# Substitutions in a minibinder against Vibrio parahaemolyticus serine acetyltransferase

The target is serine acetyltransferase from Vibrio parahaemolyticus.

Target sequence: MDIQLLYWFRDHKFKRSTSFQQDKIFYKFNCDINRHTNIHHTVVFPHPVGIVIGSGVTVCENAIIHQNVTLGMKYNENKDFGVIIGAGTRICANSVIVGNVTIGKNCIIGANSIITKDVPDNTVVVGANKIIEKN

Starting minibinder: SEEEELEADARLMRTMALMLIHVVMEEIKTEEDRERFQKAVDAVKGASAEEQEDAYFDFLETMYDILKGQEERAQQ

Co-folded model of the target and the binder:
Amino acid sequence: MDIQLLYWFRDHKFKRSTSFQQDKIFYKFNCDINRHTNIHHTVVFPHPVGIVIGSGVTVCENAIIHQNVTLGMKYNENKDFGVIIGAGTRICANSVIVGNVTIGKNCIIGANSIITKDVPDNTVVVGANKIIEKN
Amino acid sequence: SEEEELEADARLMRTMALMLIHVVMEEIKTEEDRERFQKAVDAVKGASAEEQEDAYFDFLETMYDILKGQEERAQQ
Repeated sequence: MDIQLLYWFRDHKFKRSTSFQQDKIFYKFNCDINRHTNIHHTVVFPHPVGIVIGSGVTVCENAIIHQNVTLGMKYNENKDFGVIIGAGTRICANSVIVGNVTIGKNCIIGANSIITKDVPDNTVVVGANKIIEKN
Repeated sequence: SEEEELEADARLMRTMALMLIHVVMEEIKTEEDRERFQKAVDAVKGASAEEQEDAYFDFLETMYDILKGQEERAQQ
């Protein structure tokens, strides 16, 4: 635990119902989580650093979201569905999932993956999602 | 509306707590303190929108008390 974060809690009494205190905690972890997301309470963040979760993203039960993961982007009026992460799926470190993408249940998205297309249930993805690059 | 703002704030507070659970649990050294923290975790996960603010701040205070106590003992 960062010692400076501990001192920050000691010196501050959080104002109730104020988003600015919540933003300060997210800034300490370099995370940006949109208020309009649906994250199931069983989701685990082993290393809550550098995570971005955009508006409209859904993360289903028992999913695991590692550090430096990006799910979706800033709100885009032309793409209203957002990213859906299926139950039990693990999104490994430094992966980027963008677009109207559904990741199925019980998947493993390998570290440093770039995902722009749907992934079926029970699938292991490594590296870039090459289905898009049909040559 | 005020109800929509309450629900959005409650969801965000719950998410913020979720992001801390695993990291904090790994730092706790005694089973007694793990049980204390787990109760605060359960409260945040189960709180209604109206209850979430109180549950969230209790979670933060519990976390602080545990970690501060451990730090003080480690400096002895």

All structures and binding outcomes here are computational estimates, and none has been measured.

## 1. L20M and Y64W

Neither the starting design nor the L20M/Y64W variant is predicted to be the better binder. Met20, in binder helix 1, keeps leucine's hydrophobic contact with target Phe29. Trp64, in helix 3, stays against target Arg10 but loses Leu6. Neither substitution is kept.

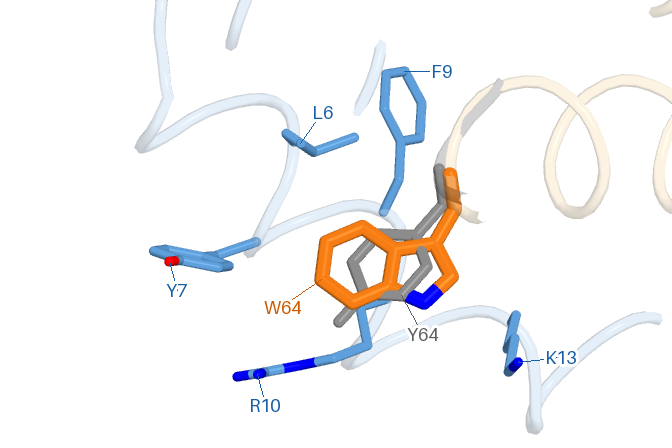
Y64W near target Leu6, Phe9 and Arg10, with the old side chain gray, the new one orange and target residues blue. In every panel, a dashed line is a polar contact in that particular model; the discussion ignores those that don't recur across predictions.

## 2. M16S and E71P

Relative to the starting design, M16S with E71P leaves predicted affinity about level. The smaller Ser16 retains target Phe26 but loses Ile25, and Pro71 gives up the contact with target Ile3. New contacts, including a hydrogen bond from binder Arg14 to the target Ile39 backbone, may compensate. The starting design stays.

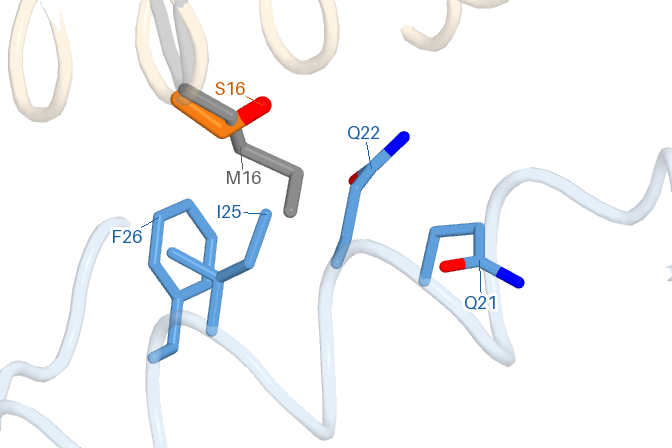
M16S near target Ile25 and Phe26.

## 3. M19L and V23P

If the binder takes on M19L and V23P, its predicted engagement is preserved. Leu19 remains in the hydrophobic patch of target Ile33, Phe45 and Pro48, but lacks methionine's reach to Phe26 and Cys31. Pro23 keeps target Pro48 and adds Met1. The pair is not adopted.

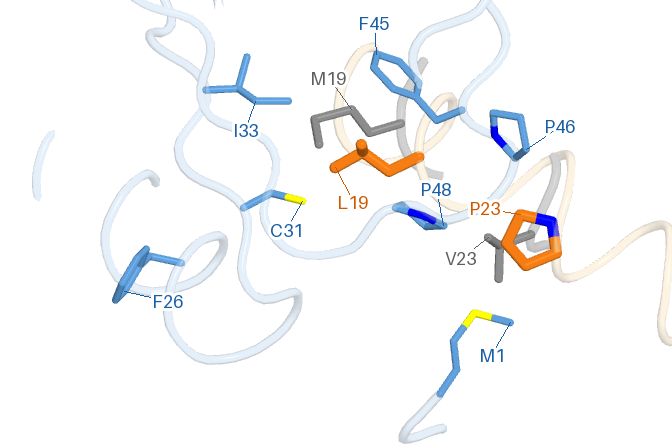
M19L and V23P near target Met1, Phe26, Ile33, Phe45 and Pro48.

## 4. F57Y and Y64F

The binder bearing F57Y and Y64F performs like the starting design in the prediction. Tyr57 holds target Phe14 but loses Lys15, while Phe64 keeps target Arg10 and trades Leu6 for Phe9. Both helix 3 positions remain aromatic, which may matter more than the hydroxyl. Neither change is retained.

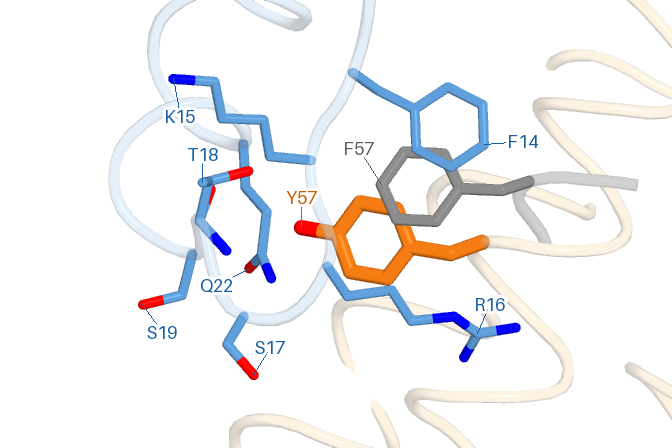
F57Y near target Phe14, Lys15 and Arg16.

## 5. A8S and L18K

Between the starting design and the A8S/L18K variant, the starting design is the better predicted binder and is kept. Ala8 originally lies against target Arg35, and Leu18 against target His41 and Phe45. The variant cannot be placed reliably, but a charged lysine plausibly suits that aromatic surface poorly.

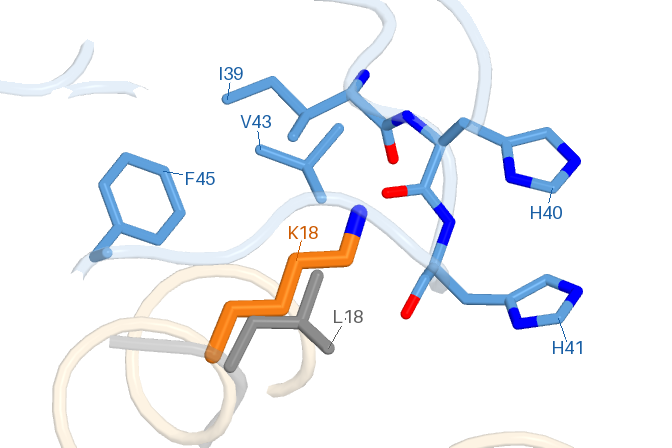
L18K laid onto the earlier design's pose, near target His41 and Phe45.

## 6. R11S and M19E

Against the starting design, R11S with M19E lowers predicted affinity and is discarded. Arg11 only grazes target Arg35, Thr37 and Asn38, whereas Met19 sits among target Phe26, Cys31, Ile33, Phe45 and Pro48. The variant's binding mode is uncertain, though burying a carboxylate in this nonpolar patch would probably be costly.

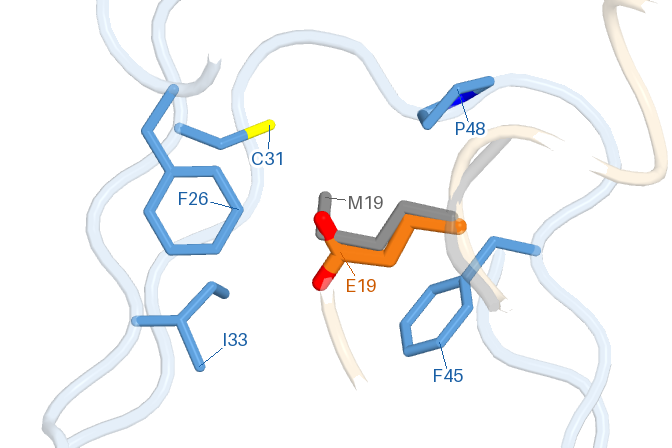
M19E laid onto the earlier design's pose, near target Phe26, Cys31, Ile33, Phe45 and Pro48.

## 7. D9E and K45P

With D9E and K45P, engagement is likely to be impaired, so the starting design stands. Asp9 forms a salt bridge with target Arg35, and Lys45 touches target His41. No dependable model of the variant complex emerges. Glutamate conserves the charge, while proline could distort binder helix 2, but their effects are not separated.

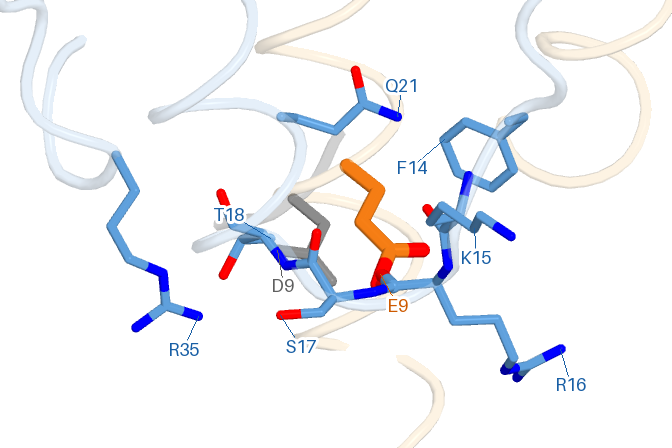
D9E near target Thr18 and Arg35.

## 8. M19L and E71L

The binder bearing M19L and E71L is predicted to outperform the starting design and becomes the best design so far. Leu19 again contacts target Ile33, Phe45 and Pro48, and binder Thr15 gains Ile33. Leu71 adds target Leu6 to glutamate's contact with Ile3. A nonpolar side chain plausibly suits these aliphatic residues, although neither substitution is tested alone.

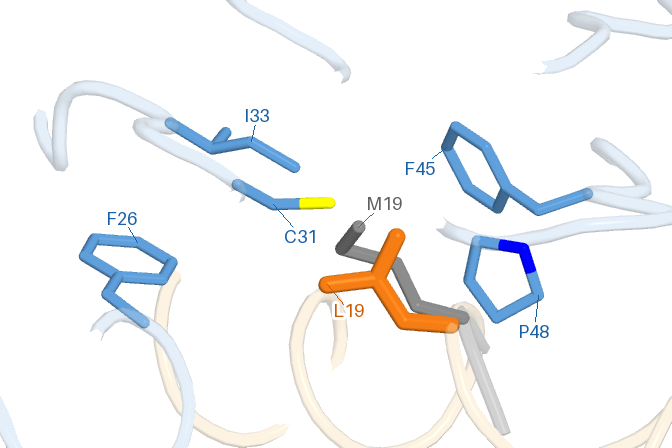
M19L near target Phe26, Ile33, Phe45 and Pro48.

## 9. R11Q and H22P

Of the best design so far and its R11Q/H22P variant, the variant is predicted to bind better, and both substitutions are carried forward. Arg11 hydrogen-bonds to the target Thr37 backbone, whereas Gln11 rests against Thr37 and bonds to the Ile39 backbone. Pro22 loses histidine's contacts with target Val44 and Pro46 and only brushes Phe45. Glutamine's neutral amide may fit the loop better, but the contacts do not clearly explain the gain.

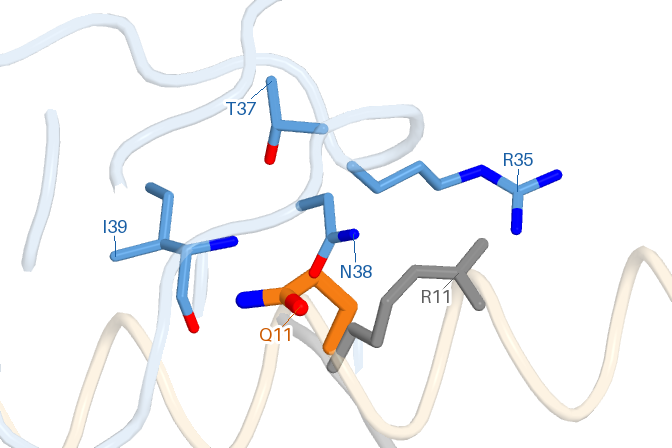
R11Q near target Thr37, Asn38 and Ile39.

## 10. L20S and L60V

With the best design so far as the baseline, L20S with L60V sharply lowers predicted affinity and is rejected. Ser20 nearly loses target Phe29. Val60 exchanges target Phe14 for Phe9, His12 and Lys13, and binder Glu61 and Tyr64 also lose Phe14. Shorter side chains seem to leave Phe29 and Phe14 poorly covered.

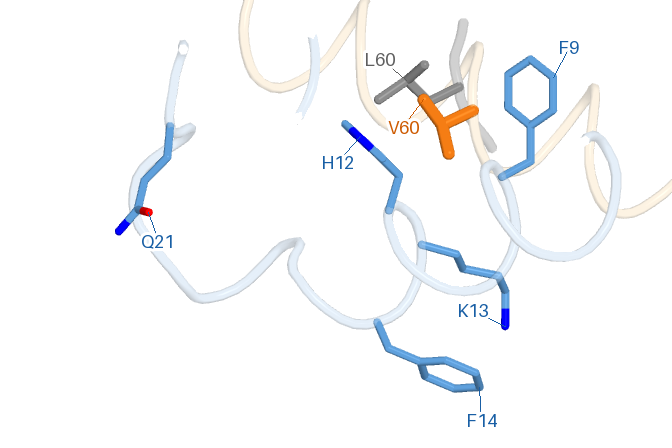
L60V near target Phe9, His12, Lys13 and Phe14.

## 11. L18I and E53R

Introducing L18I and E53R is expected to impair engagement severely, and the best design so far is unchanged. Leu18 contacts target His41 and Phe45, while Glu53 only skims target Arg16. The variant has no trustworthy modelled position. Isoleucine's branching may fit poorly, or arginine may meet Arg16 unfavorably.

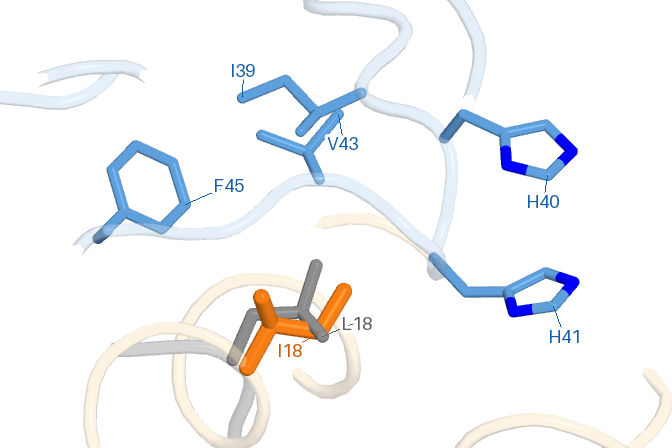
L18I near target His41 and Phe45.

## 12. E5D and V23N

The binder bearing E5D and V23N is predicted to fall far short of the best design so far and is dropped. Asp5 preserves the salt bridge with target Arg35. Asn23 makes only marginal contact with target Met1 and Pro48, both of which valine engages. This suggests that a polar amide is unsuited to that nonpolar site.

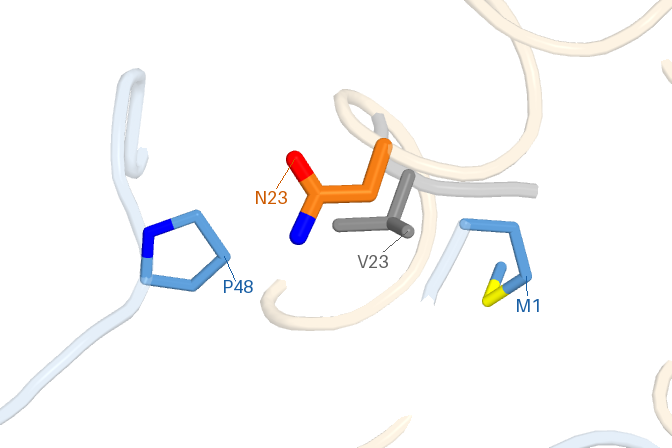
V23N near target Met1 and Pro48.

## 13. Q11E and E27F

Compared with the Q11E/E27F variant, the best design so far is much the better predicted binder and is retained. Gln11 contacts target Thr37 and hydrogen-bonds to the Ile39 backbone, while Glu27 scarcely reaches target Met1. The variant's placement is unresolved. Glutamate lacks glutamine's hydrogen-bond donor, and phenylalanine adds bulk, so either could be responsible.

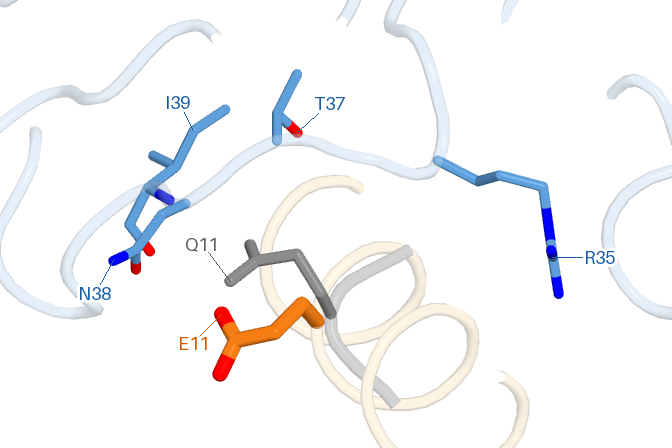
Q11E near target Thr37, Asn38 and Ile39.

## 14. E27Q and E53K

Relative to the best design so far, E27Q with E53K raises predicted affinity, and the pair is adopted. Both glutamates make only slight contact. Gln27 now lies against target Met1 and Asp2 and hydrogen-bonds to the Asp2 backbone, perhaps helped by losing a negative charge. Lys53 lies along target Arg16 and bonds to its backbone. As arginine here accompanies a loss in design 11, positive charge alone is a doubtful explanation.

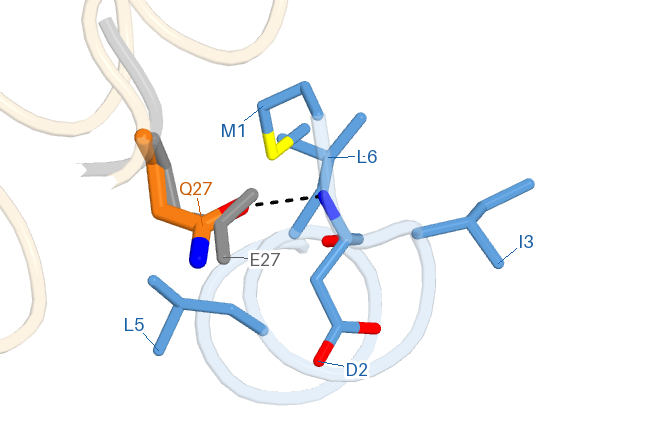
E27Q near target Met1 and Asp2.

## 15. R14Y and L18M

If the binder takes on R14Y and L18M, predicted engagement is greatly impaired, so neither is kept. Tyr14 retains arginine's contact with target His41 and adds a hydrogen bond to its backbone. Met18 keeps target Phe45 but exchanges His41 for Ile39 and Val43. These contacts do not account for so large a loss.

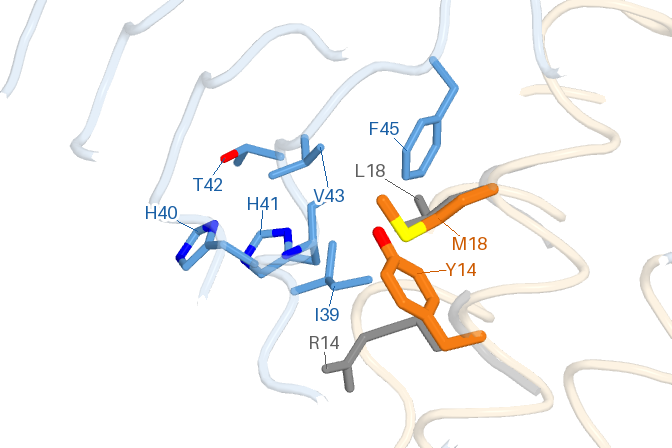
R14Y and L18M near target Ile39, His41, Val43 and Phe45.

## 16. D9E and V23P

The binder bearing D9E and V23P is predicted to outperform the best design so far and replaces it. The longer Glu9 hydrogen-bonds to target Thr18 in place of aspartate's salt bridge with Arg35, and binder Glu5 also loses its bridge to Arg35. Pro23 keeps valine's contacts with target Phe29 and Pro48, while binder Pro22 gains target Pro46. Those salt bridges thus appear dispensable, and the loss in design 7 may owe more to K45P.

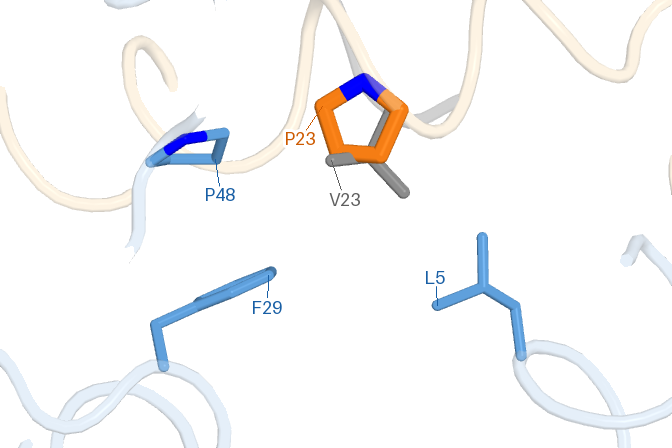
V23P near target Phe29 and Pro48.

## 17. L12Y and P23F

Of the best design so far and the L12Y/P23F variant, the former is predicted to bind far better and is kept. Leu12 fits among target Thr18, Gln22, Phe26 and Arg35, and Pro23 sits against target Phe29 and Pro48. The variant cannot be positioned with confidence. Either aromatic ring may be too large for its site.

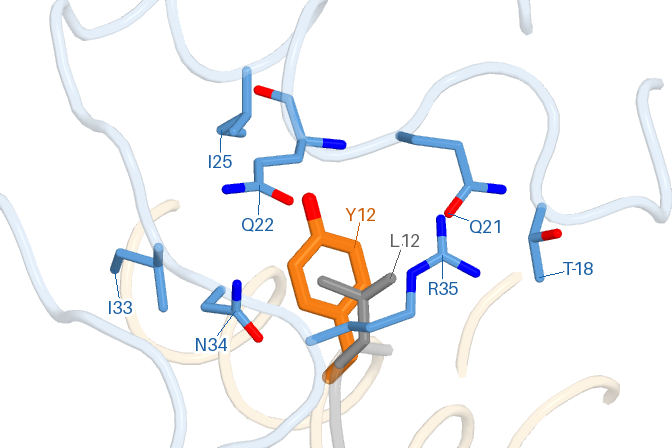
L12Y near target Thr18, Gln22 and Arg35.

## Final design and target preferences

Design 16 is the best overall. It carries D9E, R11Q, M19L, H22P, V23P, E27Q, E53K and E71L, has a confidently modelled interface, and is predicted to bind far better than the starting design.

Final sequence: SEEEELEAEAQLMRTMALLLIPPVMEQIKTEEDRERFQKAVDAVKGASAEEQKDAYFDFLETMYDILKGQLERAQQ

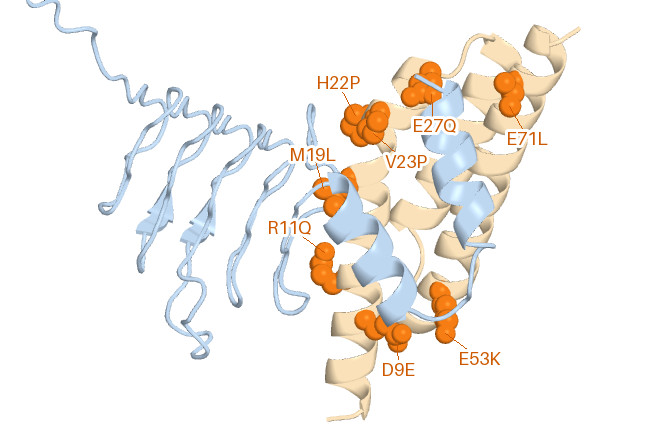
The final complex, with the target pale blue, the binder pale orange and side chains that differ from the start as orange spheres.

Because substitutions come in pairs, preferences at single positions are inferences. The predictions favor a hydrophobic face on binder helix 1: Leu12 against target Phe26, Leu18 against His41 and Phe45, Leu19 against Phe26, Ile33, Phe45 and Pro48, and leucine or methionine at binder position 20 against Phe29. Binder position 23 suits compact, nonpolar proline or valine beside target Pro48. On helix 3, they favor aromatic residues at 57 and 64 and leucine at 60 and 71, covering the target from Ile3 to Arg16.

Around this core, the favored binder residues form hydrogen bonds: Glu9 with target Thr18, Gln27 with the Asp2 backbone and Lys53 with the Arg16 backbone. Binder Gln11 rests against target Thr37, and binder Asp54 keeps a salt bridge with Arg16.

The predictions argue against charged or polar residues at binder positions 18, 19, 20 and 23, large rings at 12, 23 or 27, valine at 60 and proline at 45. Binder Leu18 is best left alone, since every variant replacing it has lower predicted affinity.